The target is nuclear transport factor 2 from a jawed vertebrate, a protein that carries Ran into the nucleus.

Target sequence: MAESPMWEQVGASFVHLYYRHFDADRVQLSALYTEASCLSWEGEQFQGKSAIMEKMLNLPFQKIQHSITSQDHQPAPDNCILSMVVGQLKVDEEPVMGFHQLFILKNMNDKWICTNDIFRLALYNFA

The binder is a nanobody, starting from this sequence: EVQLVESGGGLVQAGGSLRLSCAASGFTSNIHITDWYRQAPGKQRVVVASIASYGATSYSNSVKGRFTISRDNAKNTVYLQMNSLKPEDTAVYYCAATQIPSPDDVREYWGQGTQVTVSS

Computed backbone of the complex, before any changes:
Amino acid sequence: MAESPMWEQVGASFVHLYYRHFDADRVQLSALYTEASCLSWEGEQFQGKSAIMEKMLNLPFQKIQHSITSQDHQPAPDNCILSMVVGQLKVDEEPVMGFHQLFILKNMNDKWICTNDIFRLALYNFA
Amino acid sequence: EVQLVESGGGLVQAGGSLRLSCAASGFTSNIHITDWYRQAPGKQRVVVASIASYGATSYSNSVKGRFTISRDNAKNTVYLQMNSLKPEDTAVYYCAATQIPSPDDVREYWGQGTQVTVSS
Repeated sequence: MAESPMWEQVGASFVHLYYRHFDADRVQLSALYTEASCLSWEGEQFQGKSAIMEKMLNLPFQKIQHSITSQDHQPAPDNCILSMVVGQLKVDEEPVMGFHQLFILKNMNDKWICTNDIFRLALYNFA
Repeated sequence: EVQLVESGGGLVQAGGSLRLSCAASGFTSNIHITDWYRQAPGKQRVVVASIASYGATSYSNSVKGRFTISRDNAKNTVYLQMNSLKPEDTAVYYCAATQIPSPDDVREYWGQGTQVTVSS
């Protein structure tokens, strides 16, 4: 079986761990951010690990499950990886919704940290 | 023959310490994520600590500050140092390894588990 390039393997493993933590124990997401990280959540912006984690832990649902439909990974300038996820999520007993999420991963001292995170629910302009 | 073997479990009194080991053998390509899970009687199996090949470690809130996950690449072994143990830490502890050689190829491997019993 062929292996992907390093940036694709790093991106895919990050995304796998991210949604596992998000769905099972959101407290663990704190390990993925720093005080330099920025989150955009449906257009609202959060700067730094503390603000990001406050948003994540106060989301108004009890259960969530993400399912990845597709993911794309690219090497980016300054030893970064750009990762884009398209997928579906289910919150509590609500109908399944689509989402898009974009991550920038930066290598800092041989560790990959999420410096940028953009989340959007999918919009259906024809509905 | 891919194999994960846990060791280091046992009976310990509250406040004590144990060090679990997860020895990996037969793996010919990179392991991207190694986890420690635990399953208490009658409960679901839950992750307590994770270490990624790119250096990130994470912990569940119930063990943060008491448990430390680490990796020795020369021995292909991941450790869980468990300090300040409480009776509620009693569970079977499982090591799990995840390989993701490409985005659409996720491979998971599990050890057989090791019992940790913390008496009061």

The site is a mostly helical surface, where the target's nonpolar Phe14 and Leu17 lie among polar residues such as Gln9, Arg20 and His21. Every mutation is in the binder, and numbering runs sequentially along each chain, not by an antibody scheme. All structures and outcomes here are computed, with no experiment to confirm them.

## Mutant 1: D104S

Asp104, in CDR3, has no lasting contact with the target. What does D104S do?

Prediction: The ranking is essentially unchanged, and the starting design remains the running best. Ser104 finds no partner either, so the charge here probably matters little.

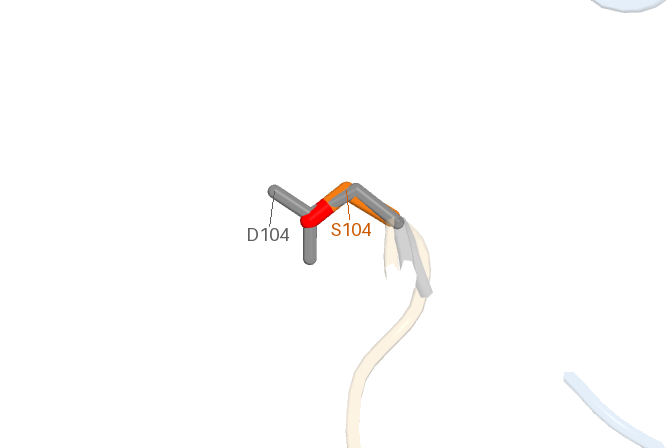
D104S, with no target residue near enough to draw; close-ups show the old side chain in gray, the new one in orange and target residues in blue. Throughout, dashed lines are the polar contacts of just the one model drawn; the discussion ignores those that don't recur across predictions.

## Mutant 2: P101T

Pro101, in CDR3, rests against the target's Glu3 and shares a backbone hydrogen bond with its Ser4. How does P101T fare?

Prediction: Predicted binding is far weaker, and the mutation is dropped. Thr101 keeps both contacts and adds a hydrogen bond to the target's Ser4, so contacts do not explain the loss. Proline's rigid ring may hold the loop in shape.

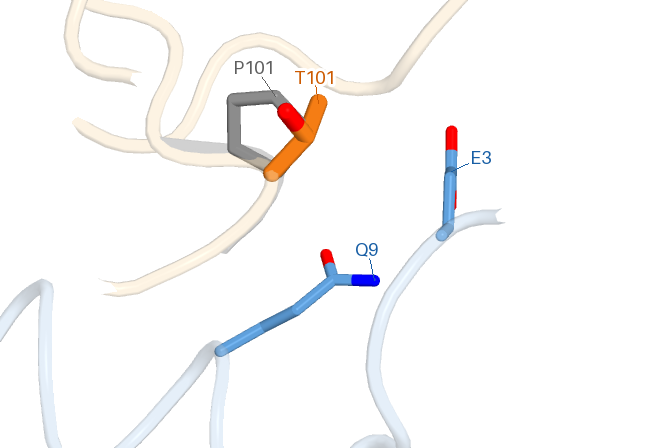
P101T beside the target's Glu3 and Gln9.

## Mutant 3: S58L

Ser58, in CDR2, hydrogen-bonds to the target's His21 and Gln28. What follows from S58L?

Prediction: The mutant ranks better and becomes the running best. Leu58 lies against the target's Leu17, His21 and Leu32, while the binder's Asp35 and Val47 settle against target Arg20. Covering this largely nonpolar patch seems worth more than serine's hydrogen bonds.

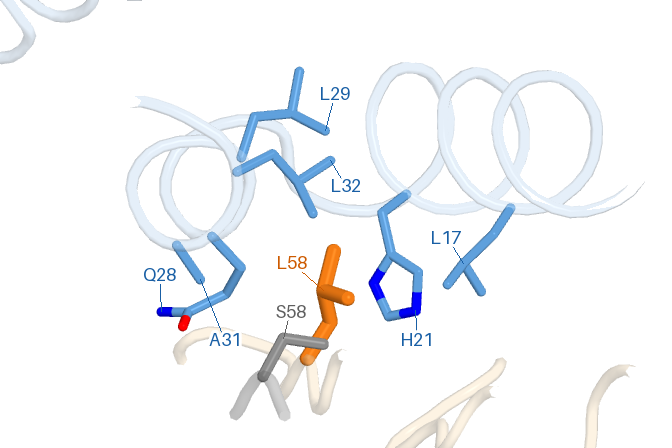
S58L among the target's Leu17, His21, Gln28 and Leu32.

## Mutant 4: L58F and S102T

Leu58 contacts the target's Leu17, His21 and Leu32, and Ser102, in CDR3, grazes its Ser4. What happens with L58F and S102T together?

Prediction: By the model, this mutant is far less likely to bind, and neither mutation is kept. Its placement on the target is too uncertain to read contacts from, and either mutation could be responsible.

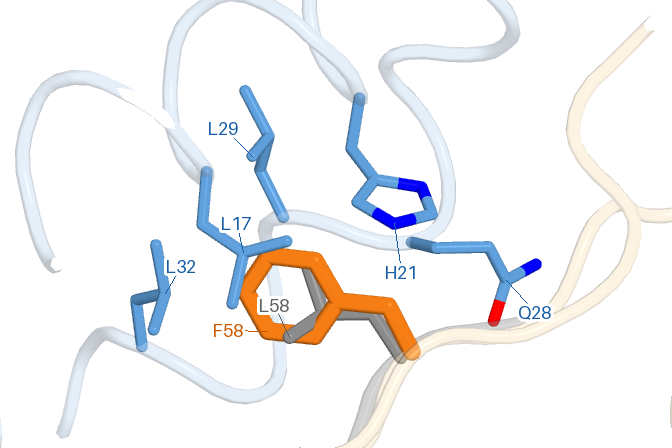
L58F with the target's Leu17, His21, Gln28 and Leu32.

## Mutant 5: I33S

Ile33, in CDR1, sits against the target's Ser13, His16 and Leu17. What is the effect of I33S?

Prediction: Predicted affinity decreases, so Ile33 stays. Ser33 only brushes the target's Arg20. A small polar side chain probably leaves this stretch of helix poorly covered.

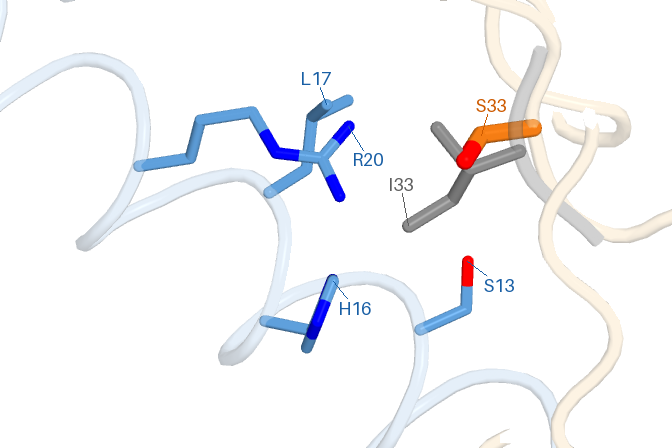
I33S facing the target's Ser13, His16, Leu17 and Arg20.

## Mutant 6: D104S

With Leu58 in place, Asp104 still lacks a regular partner on the target. How does D104S compare here?

Prediction: It ranks level with the running best and is not adopted. Ser104 likewise stays out of the interface.

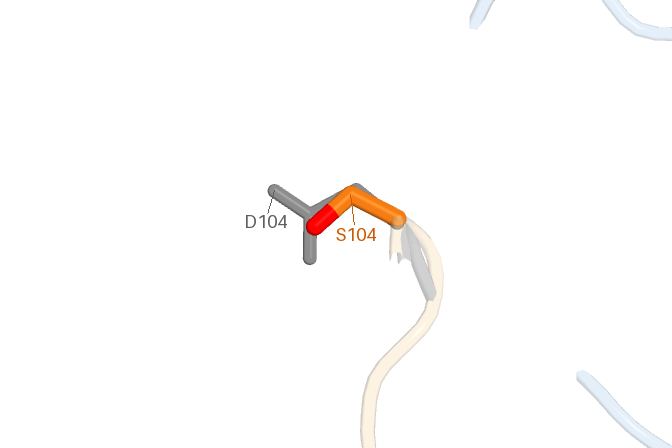
D104S, with no target residue close enough to show.

## Mutant 7: A56P and L58F

In CDR2, Ala56 skims the target's Leu17 and Leu32, while Leu58 presses on both and on its His21. What do A56P and L58F do together?

Prediction: The pair is computed to be unfavorable and is discarded. Pro56 meets the target's Leu32, and Phe58 extends to its Gln28 and Ala31, but the binder's Asp35 and Val47 lose their packing against target Arg20. The larger ring may shift the binder, or proline may strain the loop; the two effects cannot be separated.

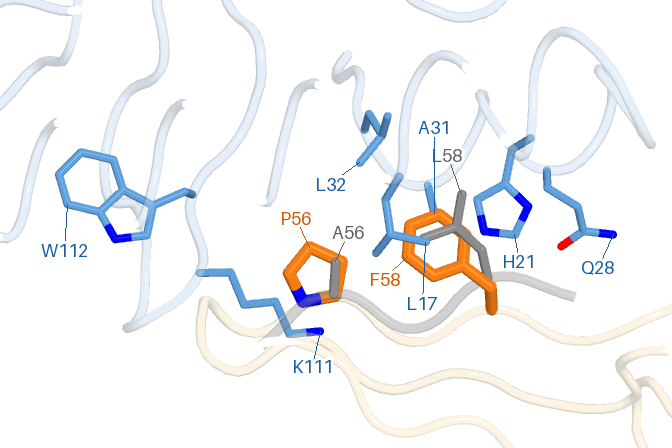
A56P and L58F near the target's Leu17, His21, Gln28, Ala31 and Leu32.

## Mutant 8: S53V

Ser53, in CDR2, makes no consistent contact with the target. What comes of S53V?

Prediction: Predicted binding is about the same, and the running best stands. Val53 does not engage the target either, so its added nonpolar surface apparently goes unused.

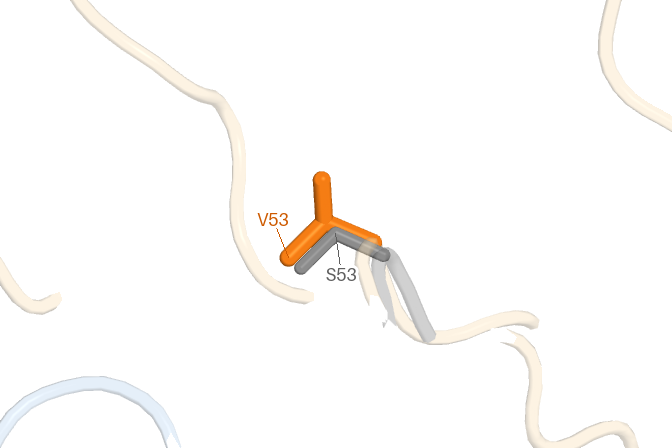
S53V, with no target residue within drawing range.

## Mutant 9: V106I

Val106, in CDR3, only just reaches the target's His16. How does V106I rank?

Prediction: It ranks about equally, and Val106 is retained. Ile106 sits more fully against the target's His16, but that contact appears to add little.

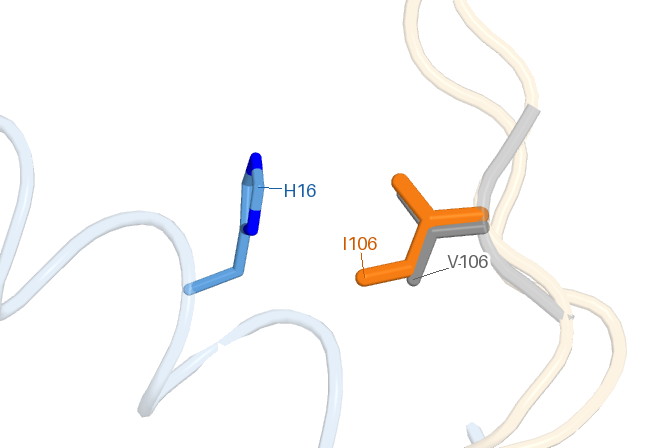
V106I next to the target's His16.

## Mutant 10: G55F

Gly55, in CDR2, makes glancing contact with the target's Asp110 and Lys111. What does G55F change?

Prediction: Predicted affinity increases, and Phe55 joins Leu58 in the running best. It nestles against the target's Val10, Ser13, Phe14, Leu17 and Trp112, taking over the Ser13 and Phe14 contacts from the binder's Tyr54. The ring likely buries a hydrophobic patch that glycine cannot fill.

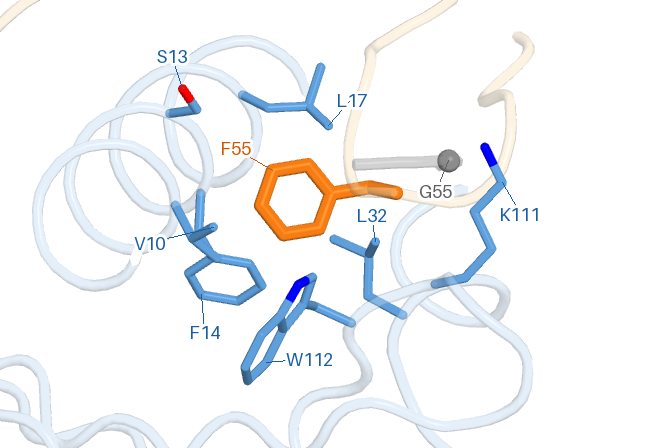
G55F among the target's Val10, Ser13, Phe14, Leu17 and Trp112.

## Mutant 11: H32S and V106N

His32, in CDR1, hydrogen-bonds to the target's Gln9, and Val106 now leans on its His16. What is the result of H32S with V106N?

Prediction: The mutant ranks worse and is set aside. Ser32 loses the hydrogen bond and merely grazes the target's Ser13, while Asn106 hardly reaches its His16. Either loss could account for the decline.

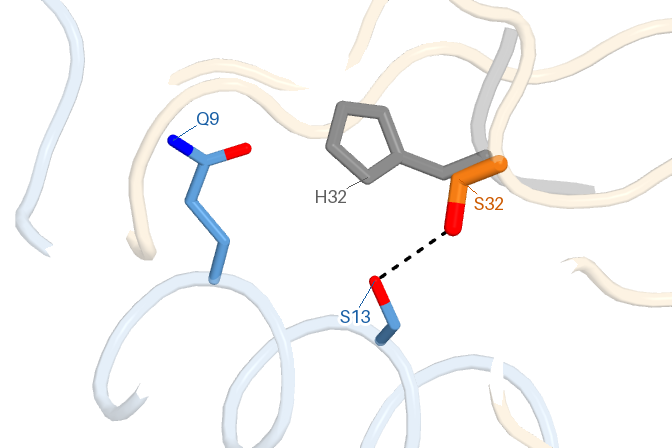
H32S beside the target's Gln9 and Ser13.

## Mutant 12: D104S

In the design carrying Phe55, Asp104 again has no stable target contact. What does D104S do in this setting?

Prediction: The mutation is computed to be neutral and is not kept. Ser104 gains no contact, consistent with a position outside the interface.

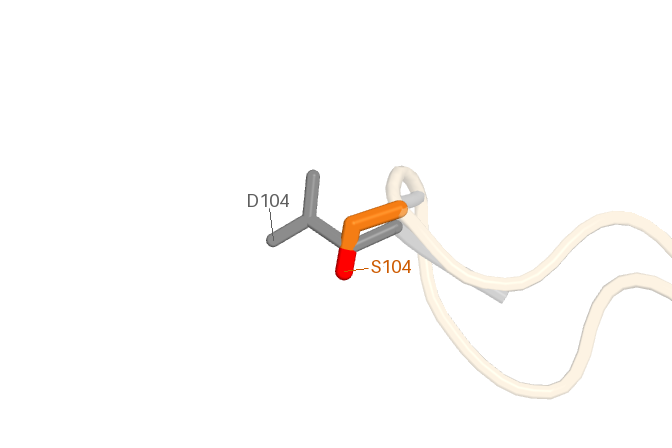
D104S, with no target residue nearby to draw.

## Mutant 13: P103S

Pro103, in CDR3, lies against the target's Glu8, Ala12 and Gln71. How does P103S compare?

Prediction: Predicted affinity holds roughly steady, and Pro103 stays. Ser103 loses the target's Ala12 but keeps its Glu8 and Gln71, now hydrogen-bonding to the glutamate. The polar bonding may offset the lost packing.

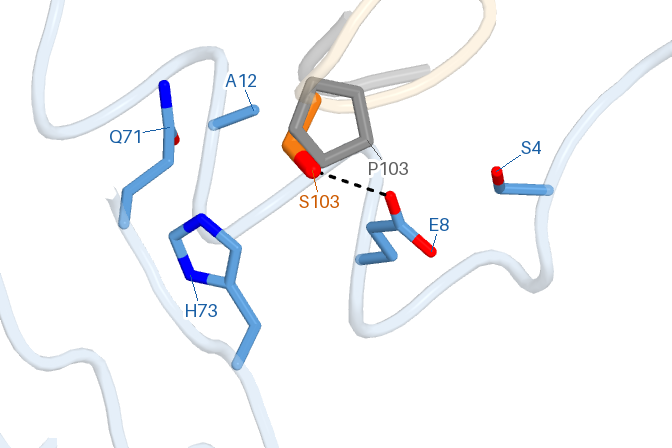
P103S with the target's Glu8, Ala12, Gln71 and His73.

## Mutant 14: Y59S

Tyr59, in CDR2, hydrogen-bonds through its backbone to the target's Gln28. What happens with Y59S?

Prediction: The ranking hardly moves, and the running best is unchanged. Ser59 makes the same bond, which presumably has no need of the aromatic ring.

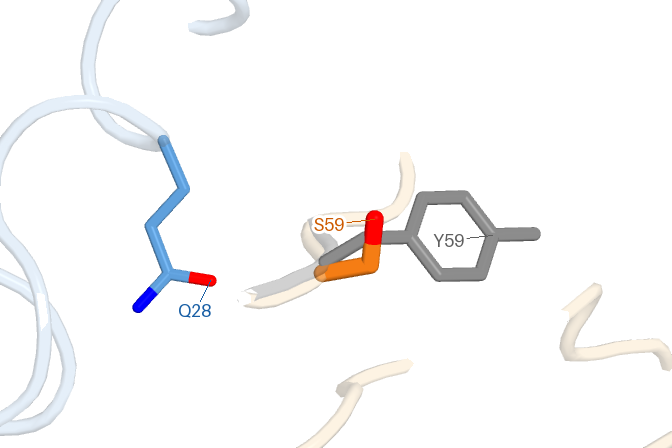
Y59S next to the target's Gln28.

## Mutant 15: S50D and I100P

Ser50, in CDR2, hydrogen-bonds to the target's His21, and Ile100, in CDR3, covers its Ala12, Ser13 and His16. How do S50D and I100P fare together?

Prediction: The mutant ranks far worse, and both mutations are dropped. Asp50 keeps the hydrogen bond and adds a salt bridge to the target's Arg20, while Pro100 touches only its Ala12. Proline may cost packing and distort the loop, or a new negative charge near the binder's Asp35 may be costly; neither is tested alone.

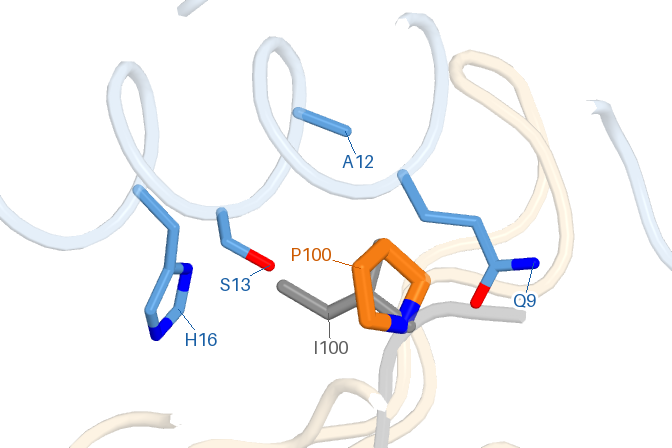
I100P facing the target's Gln9, Ala12, Ser13 and His16.

## Mutant 16: I33W and V106T

Ile33 now contacts the target's Leu17, and Val106 its His16. What follows from I33W with V106T?

Prediction: Predicted binding is weaker, so the running best stands. Trp33 spreads over the target's Ser13, His16, Leu17 and Arg20, but the binder's Asp35 loses its packing against that arginine, and Thr106 scarcely meets target His16. Crowding by tryptophan or the polarity of threonine could be the cause.

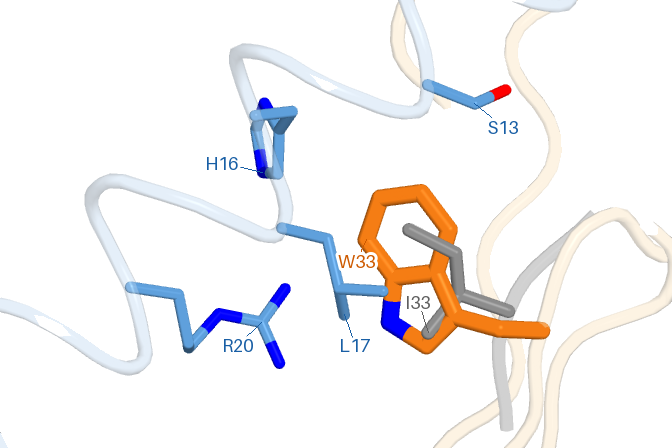
I33W against the target's Ser13, His16, Leu17 and Arg20.

## Mutant 17: S53G and Y54W

In CDR2, Ser53 now brushes the target's Lys111. Tyr54 rests on the target's Val10 and Trp112, pairing backbones with the latter. What do S53G and Y54W do?

Prediction: The mutant is more likely to bind, by the model, and becomes the running best. Trp54 keeps the tyrosine's contacts and adds the target's Met6, Gln9 and Ser13, while Gly53 forms a backbone hydrogen bond to its Lys111. The larger ring may bury more surface and glycine may let the loop settle, but the credit belongs to the pair.

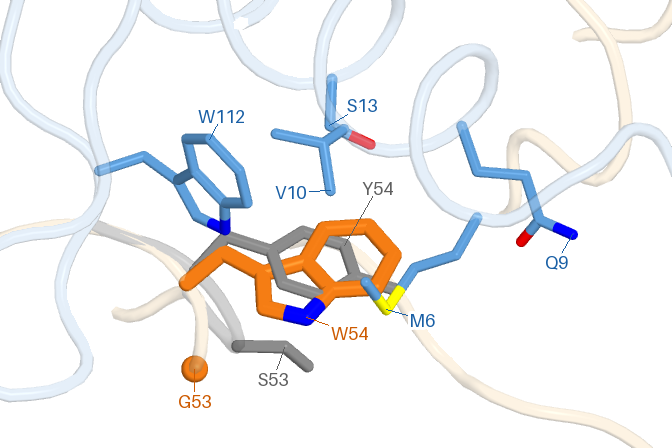
S53G and Y54W with the target's Met6, Gln9, Val10, Ser13 and Trp112.

## The resulting design

The best design overall carries S53G, Y54W, G55F and S58L, all in CDR2. It ranks far better than the start, and its interface is predicted with confidence.

Final sequence: EVQLVESGGGLVQAGGSLRLSCAASGFTSNIHITDWYRQAPGKQRVVVASIAGWFATLYSNSVKGRFTISRDNAKNTVYLQMNSLKPEDTAVYYCAATQIPSPDDVREYWGQGTQVTVSS

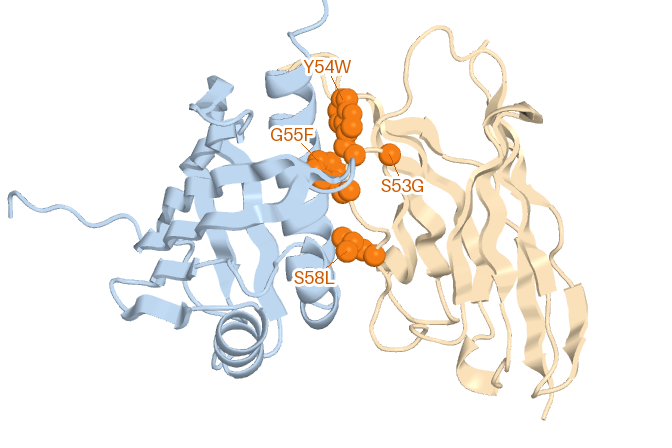
The final complex, with the target in pale blue, the binder in pale orange and side chains that differ from the start as orange spheres.

## What does this target want from a binder?

The predictions favor a hydrophobic CDR2. Phe55 covers the target's Val10, Phe14, Leu17 and Trp112, and Leu58 covers its Leu17, His21 and Leu32. Trp54, together with Gly53, extends that cover toward the target's Met6.

They also favor keeping the binder's nonpolar Ile33 and rigid Pro101. The best design retains Ile100 and Val106 against the target's His16, and His32 bonded to its Gln9, though losses at these positions come only from paired mutations. The binder's Asp35 and Glu108 form salt bridges with target Arg20, but their contribution is untested.

By the model, serine at binder position 33 and threonine at 101 are best avoided. Phe58, Trp33, Pro56, Pro100, Asp50, Ser32 and polar residues at 106 warrant caution, since each appears only in unfavorable pairs. D104S, Y59S, P103S, S53V and V106I make little computed difference. Extra contacts alone do not ensure stronger predicted binding: the gains here come where a larger nonpolar side chain in CDR2 meets a hydrophobic patch on the target.